# Nanobody mutants against a cyanobacterial glyoxalase-family enzyme

The starting design was a nanobody that sat mainly against one helix of its target, a Cyanophyceae protein annotated as a catechol 2,3-dioxygenase or other lactoylglutathione lyase family enzyme. All structures and binding effects described here were computed, and none was measured.

Target sequence: MKFGHTVIWVDDVVKTVEFYEKAFGLVRRTLLDKGQSIWAEIETGNTTLAFSSSSEAQKLFPGGFHPNDLTQPPPLIQISFITPDVGSAYMRAIGAGAKTLDAPKTQPGGQTIARVRDPNGVLVSLVSG

Starting nanobody: EVQLVESGGGLVQPGGSLRLSCAASGRTFSIVVMGWFRQAPGQEREFVALILWSDGSTDYSDSAKGRFTISRDNAKNTVYLQMNSLKPEDTGVYFCAAKLRSRLYTLYWGQGTQVTVSS

This is the structural model for those sequences.
Amino acid sequence: MKFGHTVIWVDDVVKTVEFYEKAFGLVRRTLLDKGQSIWAEIETGNTTLAFSSSSEAQKLFPGGFHPNDLTQPPPLIQISFITPDVGSAYMRAIGAGAKTLDAPKTQPGGQTIARVRDPNGVLVSLVSG
Amino acid sequence: EVQLVESGGGLVQPGGSLRLSCAASGRTFSIVVMGWFRQAPGQEREFVALILWSDGSTDYSDSAKGRFTISRDNAKNTVYLQMNSLKPEDTGVYFCAAKLRSRLYTLYWGQGTQVTVSS
Repeated sequence: MKFGHTVIWVDDVVKTVEFYEKAFGLVRRTLLDKGQSIWAEIETGNTTLAFSSSSEAQKLFPGGFHPNDLTQPPPLIQISFITPDVGSAYMRAIGAGAKTLDAPKTQPGGQTIARVRDPNGVLVSLVSG
Repeated sequence: EVQLVESGGGLVQPGGSLRLSCAASGRTFSIVVMGWFRQAPGQEREFVALILWSDGSTDYSDSAKGRFTISRDNAKNTVYLQMNSLKPEDTGVYFCAAKLRSRLYTLYWGQGTQVTVSS
């Protein structure tokens, strides 16, 4: 068993991919327009971060779901990016439109961590490794 | 493209104050955020403060909160870092940084200004 990818459902997949490119310097791998929904993949190294349209989630989960929404408390799932320079990555993310939760702080043991929310309200951490 | 020039560094005693300036030139209308970082000898560069261009909101590292204030002069395309209650651990080279509105991941950096807190 290997960890394949994470799927995050969002209202605007193209805008979300553009945010991740501007905020974190990531590169889109796939963007597939399925007519009523869009599927996108972002290159992140050994695994894949994927986004799908909320319209597809409505078909998959007819019993309902809590949509990703920056105006609501974050869901308790966090994606984390490893970077050698957390401070610079944090400033780039804020400039690209991320909302701050925690400015960069060095923890006991030497690891630096910052936290933001993306425009869909997803928790994103930046860690030094 | 922008060019950033820091000034205002120097030698100060513990408990003293300094005000750093960063003047931006070039495509300044595209700036979305400016900030300050510092680097002590043998250490990695660390975040100090930032100010968003859109609404003037600010953010600070834990070490800067309560002692440092970032501000801007809209007419001069200049950001400031007011540093009060300075400590020897604040010693280092202070760099100004900016991000422009674009798809580029790039931060622009100044050359830095030295701050030394020593008795």

Residues are numbered sequentially along each chain, without an antibody numbering scheme.

The binder's V32 and V33 (CDR1), L50 and L52 (CDR2), and framework F37 and F47 covered the helical face formed by target G87, S88, Y90, M91, I94 and G95. In CDR3, A97, K99, Y105 and L107 gathered around target M91 and R92, while R103 formed a salt bridge with target E21. Binder D59 hydrogen-bonded to target Y90 and T100, and binder R45 and D62 paired with target D85 and K105, respectively.

Each mutant was built on and compared with the best design so far, called the reference.

## 1. L107M

L107M in CDR3 was predicted to destabilize the complex severely. The leucine had rested against target S88, M91 and R92, but the methionine mutant could not be placed reliably on the target. The contacts did not explain so large an effect from a conservative change, and the starting design remained the reference.

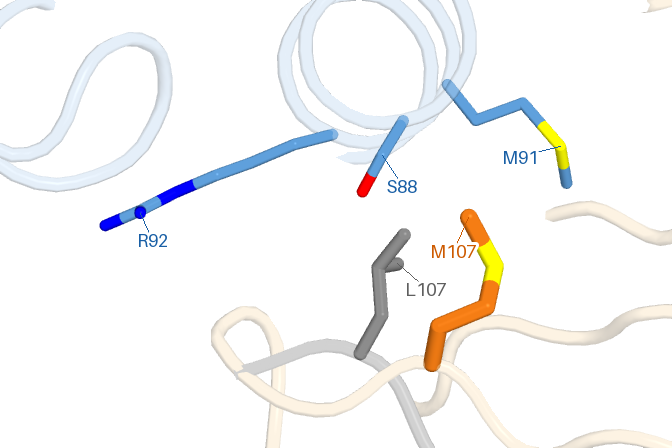
Binder change L107M beside target S88, M91 and R92, with the old side chain in gray, the new one in orange and target residues in blue. These views use one predicted model apiece and draw its polar contacts as dashes; some don't hold up in repeat predictions, and the text doesn't count them.

## 2. K99L+Y105E

With K99L+Y105E, both in CDR3, the modelled interface improved. Binder K99 had lain against target R92 and G95, and leucine kept the R92 contact. Binder Y105 had touched target A23, F24, G25 and R92, with a backbone hydrogen bond to R92, whereas glutamate only grazed that arginine.

Elsewhere, binder F47 gained target A103 and binder L104 gained target K22, while binder V33, F37 and L50 each lost some packing. Removing a positive charge and adding a negative one near target R92 may have helped, although neither change was tested alone. This mutant became the reference.

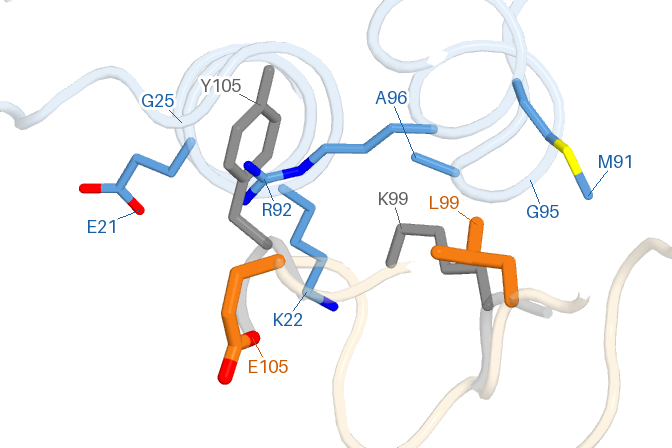
K99L+Y105E with target residues including K22, G25, R92 and G95.

## 3. L52G+L104F

L52G+L104F ranked far worse and was dropped. Binder L52 in CDR2 had only brushed target I94, while binder L104 in CDR3 had lain against target K22 and made a backbone hydrogen bond to target R92. No dependable binding mode emerged for the mutant. Glycine may have loosened CDR2, or phenylalanine may have been too bulky.

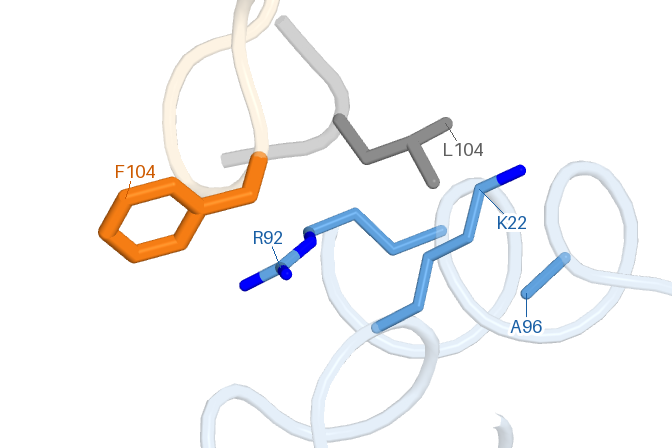
L104F near target K22, R92 and A96.

## 4. L107M

On the K99L+Y105E background, L107M was predicted to stabilize the complex. Methionine touched target S88 and M91, as leucine had. The gains appeared nearby, where binder L99 reached target M91 and binder L104 reached target G95.

The flexible, unbranched side chain may have let CDR3 settle more closely on the helix. Since the same change had been damaging in mutant 1, its value evidently depended on the rest of the loop. K99L+Y105E+L107M became the reference.

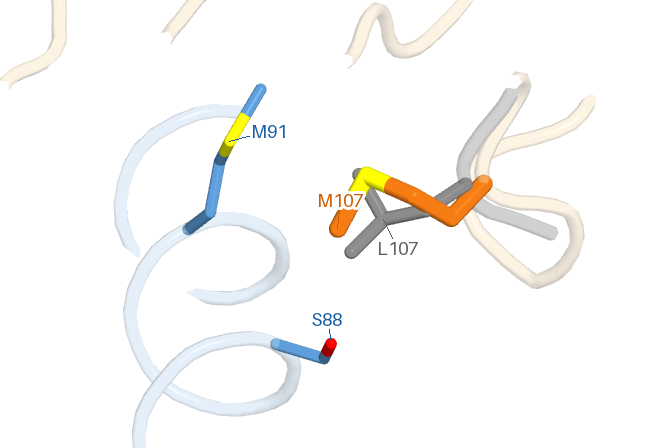
L107M beside target S88 and M91.

## 5. V32Q+L52R

Predicted binding was greatly reduced by V32Q+L52R. Binder V32 had sat against target G95, but glutamine found no lasting partner. The nanobody shifted, and arginine at binder position 52, where leucine had skimmed target I94, formed a salt bridge with target D85 and a hydrogen bond to target S88. Binder F47 lost target A103. The new polar contacts apparently did not compensate for the displacement, and the reference was kept.

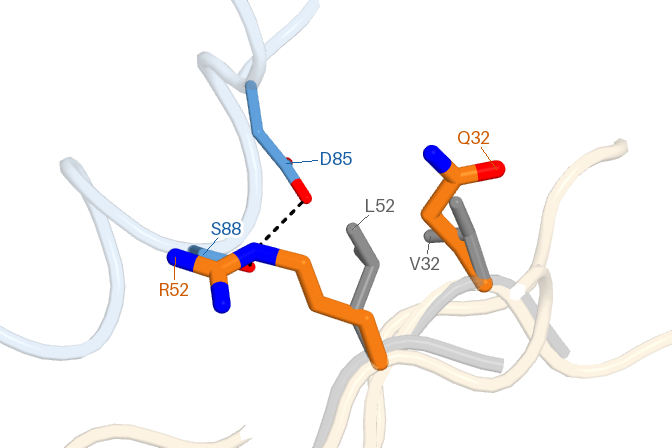
V32Q+L52R with target D85 and S88, the old binder laid onto the new pose.

## 6. M34V+S54G

M34V+S54G left predicted binding essentially unchanged. Methionine and valine at binder position 34 in CDR1 both made only marginal contact with target M91, and neither residue at position 54 in CDR2 engaged the target consistently. Binder D62 lost its packing against target K105, and binder A97 against target M91, at no evident cost. Neither change was carried forward.

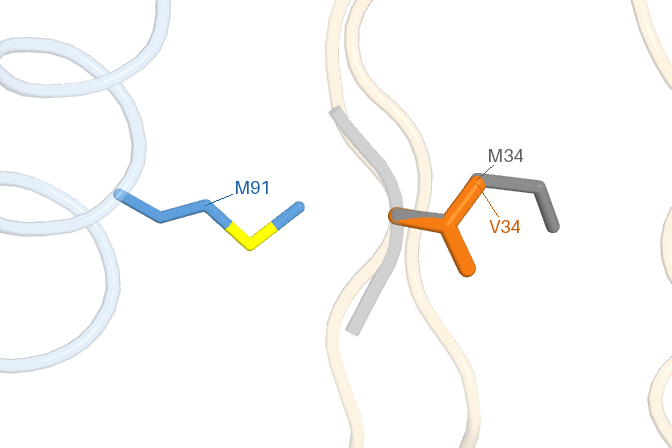
M34V near target M91.

## 7. V32Q+M34V

V32Q+M34V ranked about level with the reference, which stayed in place. Here glutamine preserved the valine's contact with target G95 and added a hydrogen bond to its backbone. Binder position 34 again stayed at the fringe of target M91. Binder D59 gained packing against target T100, while binder A97 lost target M91. The added hydrogen bond brought no net benefit, perhaps because burying an amide also costs its bonds to water.

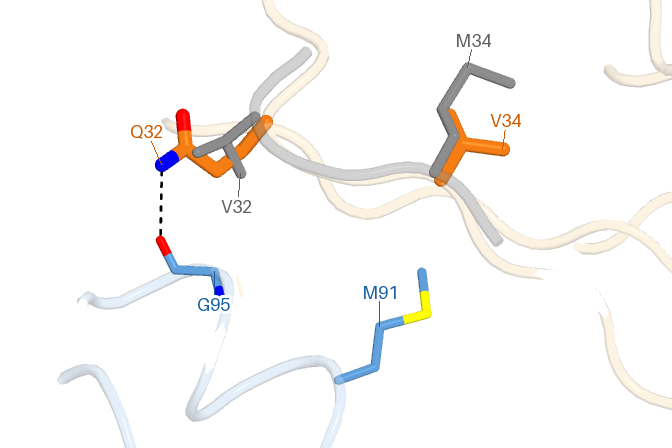
V32Q+M34V with target M91 and G95.

## 8. S54G

S54G alone had no appreciable effect on predicted binding and was not retained. Neither serine nor glycine held a contact with the target, consistent with a position outside the interface. Binder D59 moved against target T100, and binder L104 traded packing on target G95 for R92.

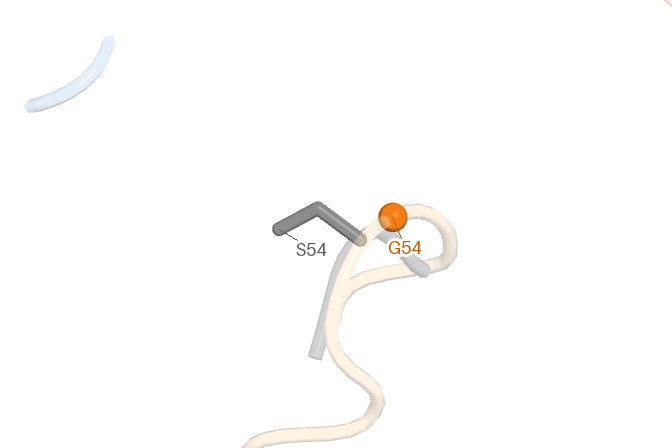
S54G, with no target residue close enough to be drawn.

## 9. D59S+L99Y

The modelled interface deteriorated with D59S+L99Y. Serine kept the aspartate's hydrogen bond to target Y90 but lost the one to target T100, plausibly because it is shorter. Tyrosine at binder position 99 touched target R92 and G95 in place of M91 and R92, and binder L104 lost target G95 and A96. The ring may have crowded out that leucine, but either change could have been responsible. Both were discarded.

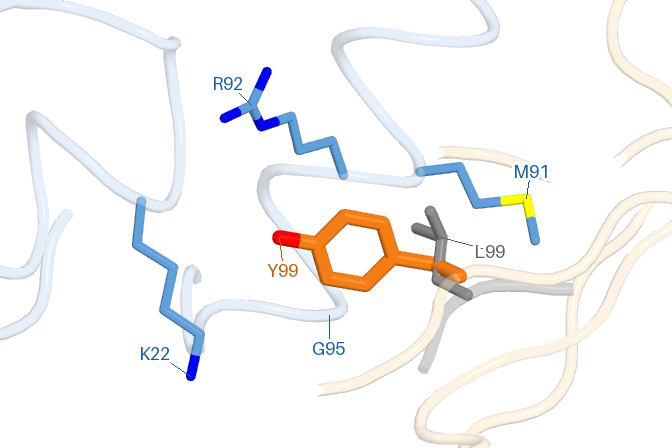
L99Y among target K22, M91, R92 and G95.

## 10. V32Q

V32Q alone ranked worse and was set aside. Unlike in mutant 7, glutamine did not hold the valine's contact with target G95. Binder D59 lost its hydrogen bond to target T100, and binder L99 and L104 lost target M91 and G95, respectively. Binder E105 gained a salt bridge with target K22, but binder R101 brought a like charge close to that lysine. Valine thus seemed a more dependable partner for the flat surface at the glycine.

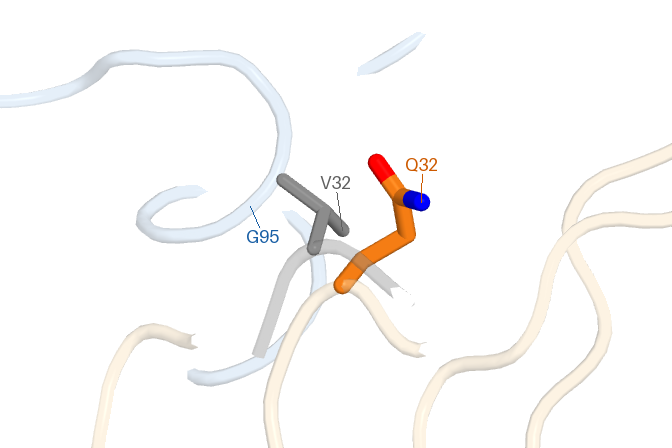
V32Q near target G95.

## 11. I31L

Predicted binding was about the same after I31L. This CDR1 position had no persistent target contact with either isomer, which probably explained its indifference. Isoleucine was retained.

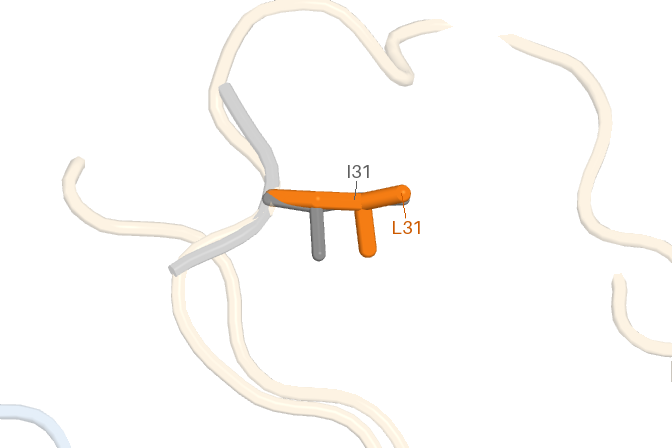
I31L, with no target residue near enough to be shown.

## 12. V32S+L52F

V32S+L52F was predicted to destabilize the complex strongly and was rejected. The binder's valine had covered target G95 and its leucine had lightly touched target I94, but the mutant had no well-defined placement. Serine offers less nonpolar surface and phenylalanine needs more room, so either might have disturbed the fit.

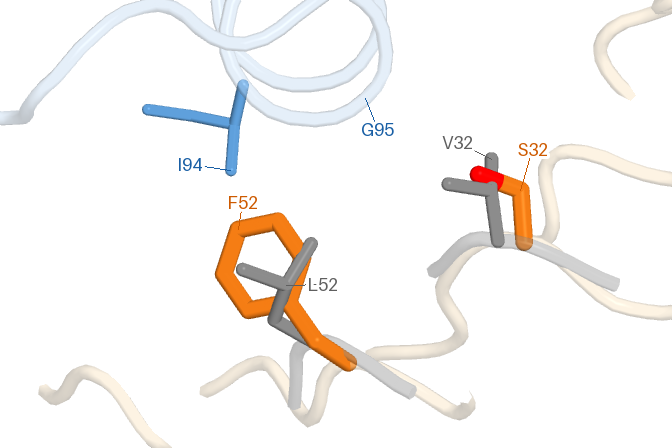
V32S+L52F beside target I94 and G95.

## 13. D59Q+L99Y

D59Q+L99Y reduced predicted binding, leaving the reference unchanged. Glutamine leaned on target T100 but made neither of the aspartate's hydrogen bonds to target Y90 and T100. Tyrosine again gave up target M91, this time covering R92, G95 and A96, while binder L104 lost the latter two. Target S88 lost binder M107 and gained binder F37. As in mutant 9, lost hydrogen bonding and a rearranged CDR3 could not be separated as causes.

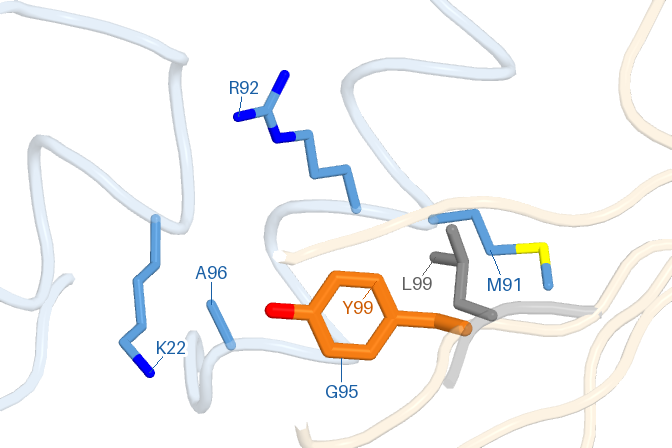
L99Y with target K22, M91, R92, G95 and A96.

## 14. V32F+D59S

V32F+D59S ranked below the reference and was not kept. Phenylalanine still touched target G95, and serine again bonded to target Y90 but not T100. Binder A97 lost target M91, and binder L104 lost target G95 and A96. Because L104 lost these contacts without L99Y, the tyrosine need not have caused the same losses earlier.

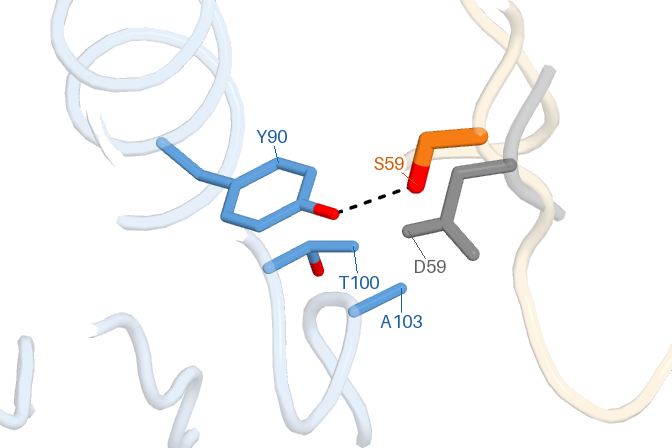
D59S near target Y90, T100 and A103.

## 15. R103N

R103N made little difference to predicted binding and was not adopted. Although binder R103 had paired with target E21 in the starting design, it had no stable partner in the reference, and neither did asparagine. Binder D59 added packing against target T100.

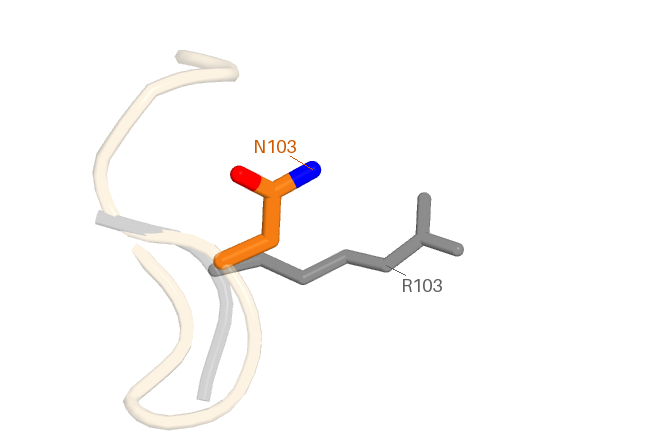
R103N, with no target residue within drawing distance.

## Final design and what the predictions favor

The best design was K99L+Y105E+L107M, which ranked far better than the start and had a confidently predicted interface.

Final nanobody: EVQLVESGGGLVQPGGSLRLSCAASGRTFSIVVMGWFRQAPGQEREFVALILWSDGSTDYSDSAKGRFTISRDNAKNTVYLQMNSLKPEDTGVYFCAALLRSRLETMYWGQGTQVTVSS

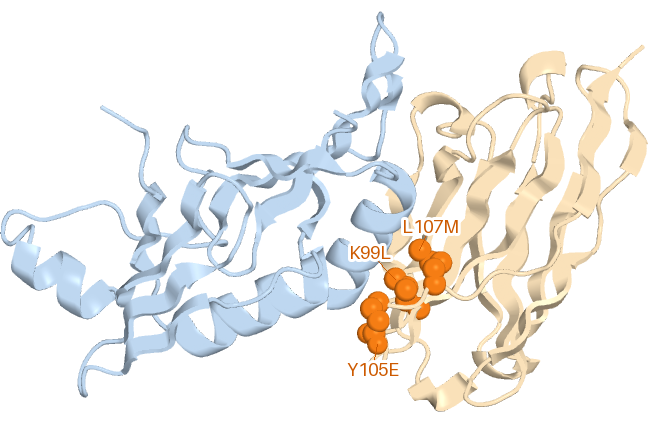
The whole final complex, with the target in pale blue, the binder in pale orange and side chains that differ from the start as orange spheres.

The predictions favored nonpolar coverage of the target helix, centered on M91. Binder V33, F37, L50, A97, L99 and M107 surrounded that methionine, F47 covered target Y90, A103 and P104, and V32 and L104 lay over target G95. Aliphatic side chains suited binder positions 32, 99 and 104, while methionine at 107 helped only after K99L+Y105E. At the polar edge, the models favored binder D59 bridging target Y90 and T100, and retained the salt bridge from binder D62 to target K105. Binder positions 31, 34, 54 and 103 tolerated the changes tried but offered no gain.

The predictions argued against glutamine at binder position 32 on its own. They also disfavored replacing L52 or D59, or placing aromatic rings at 32, 99 or 104, although those changes were only tested in pairs.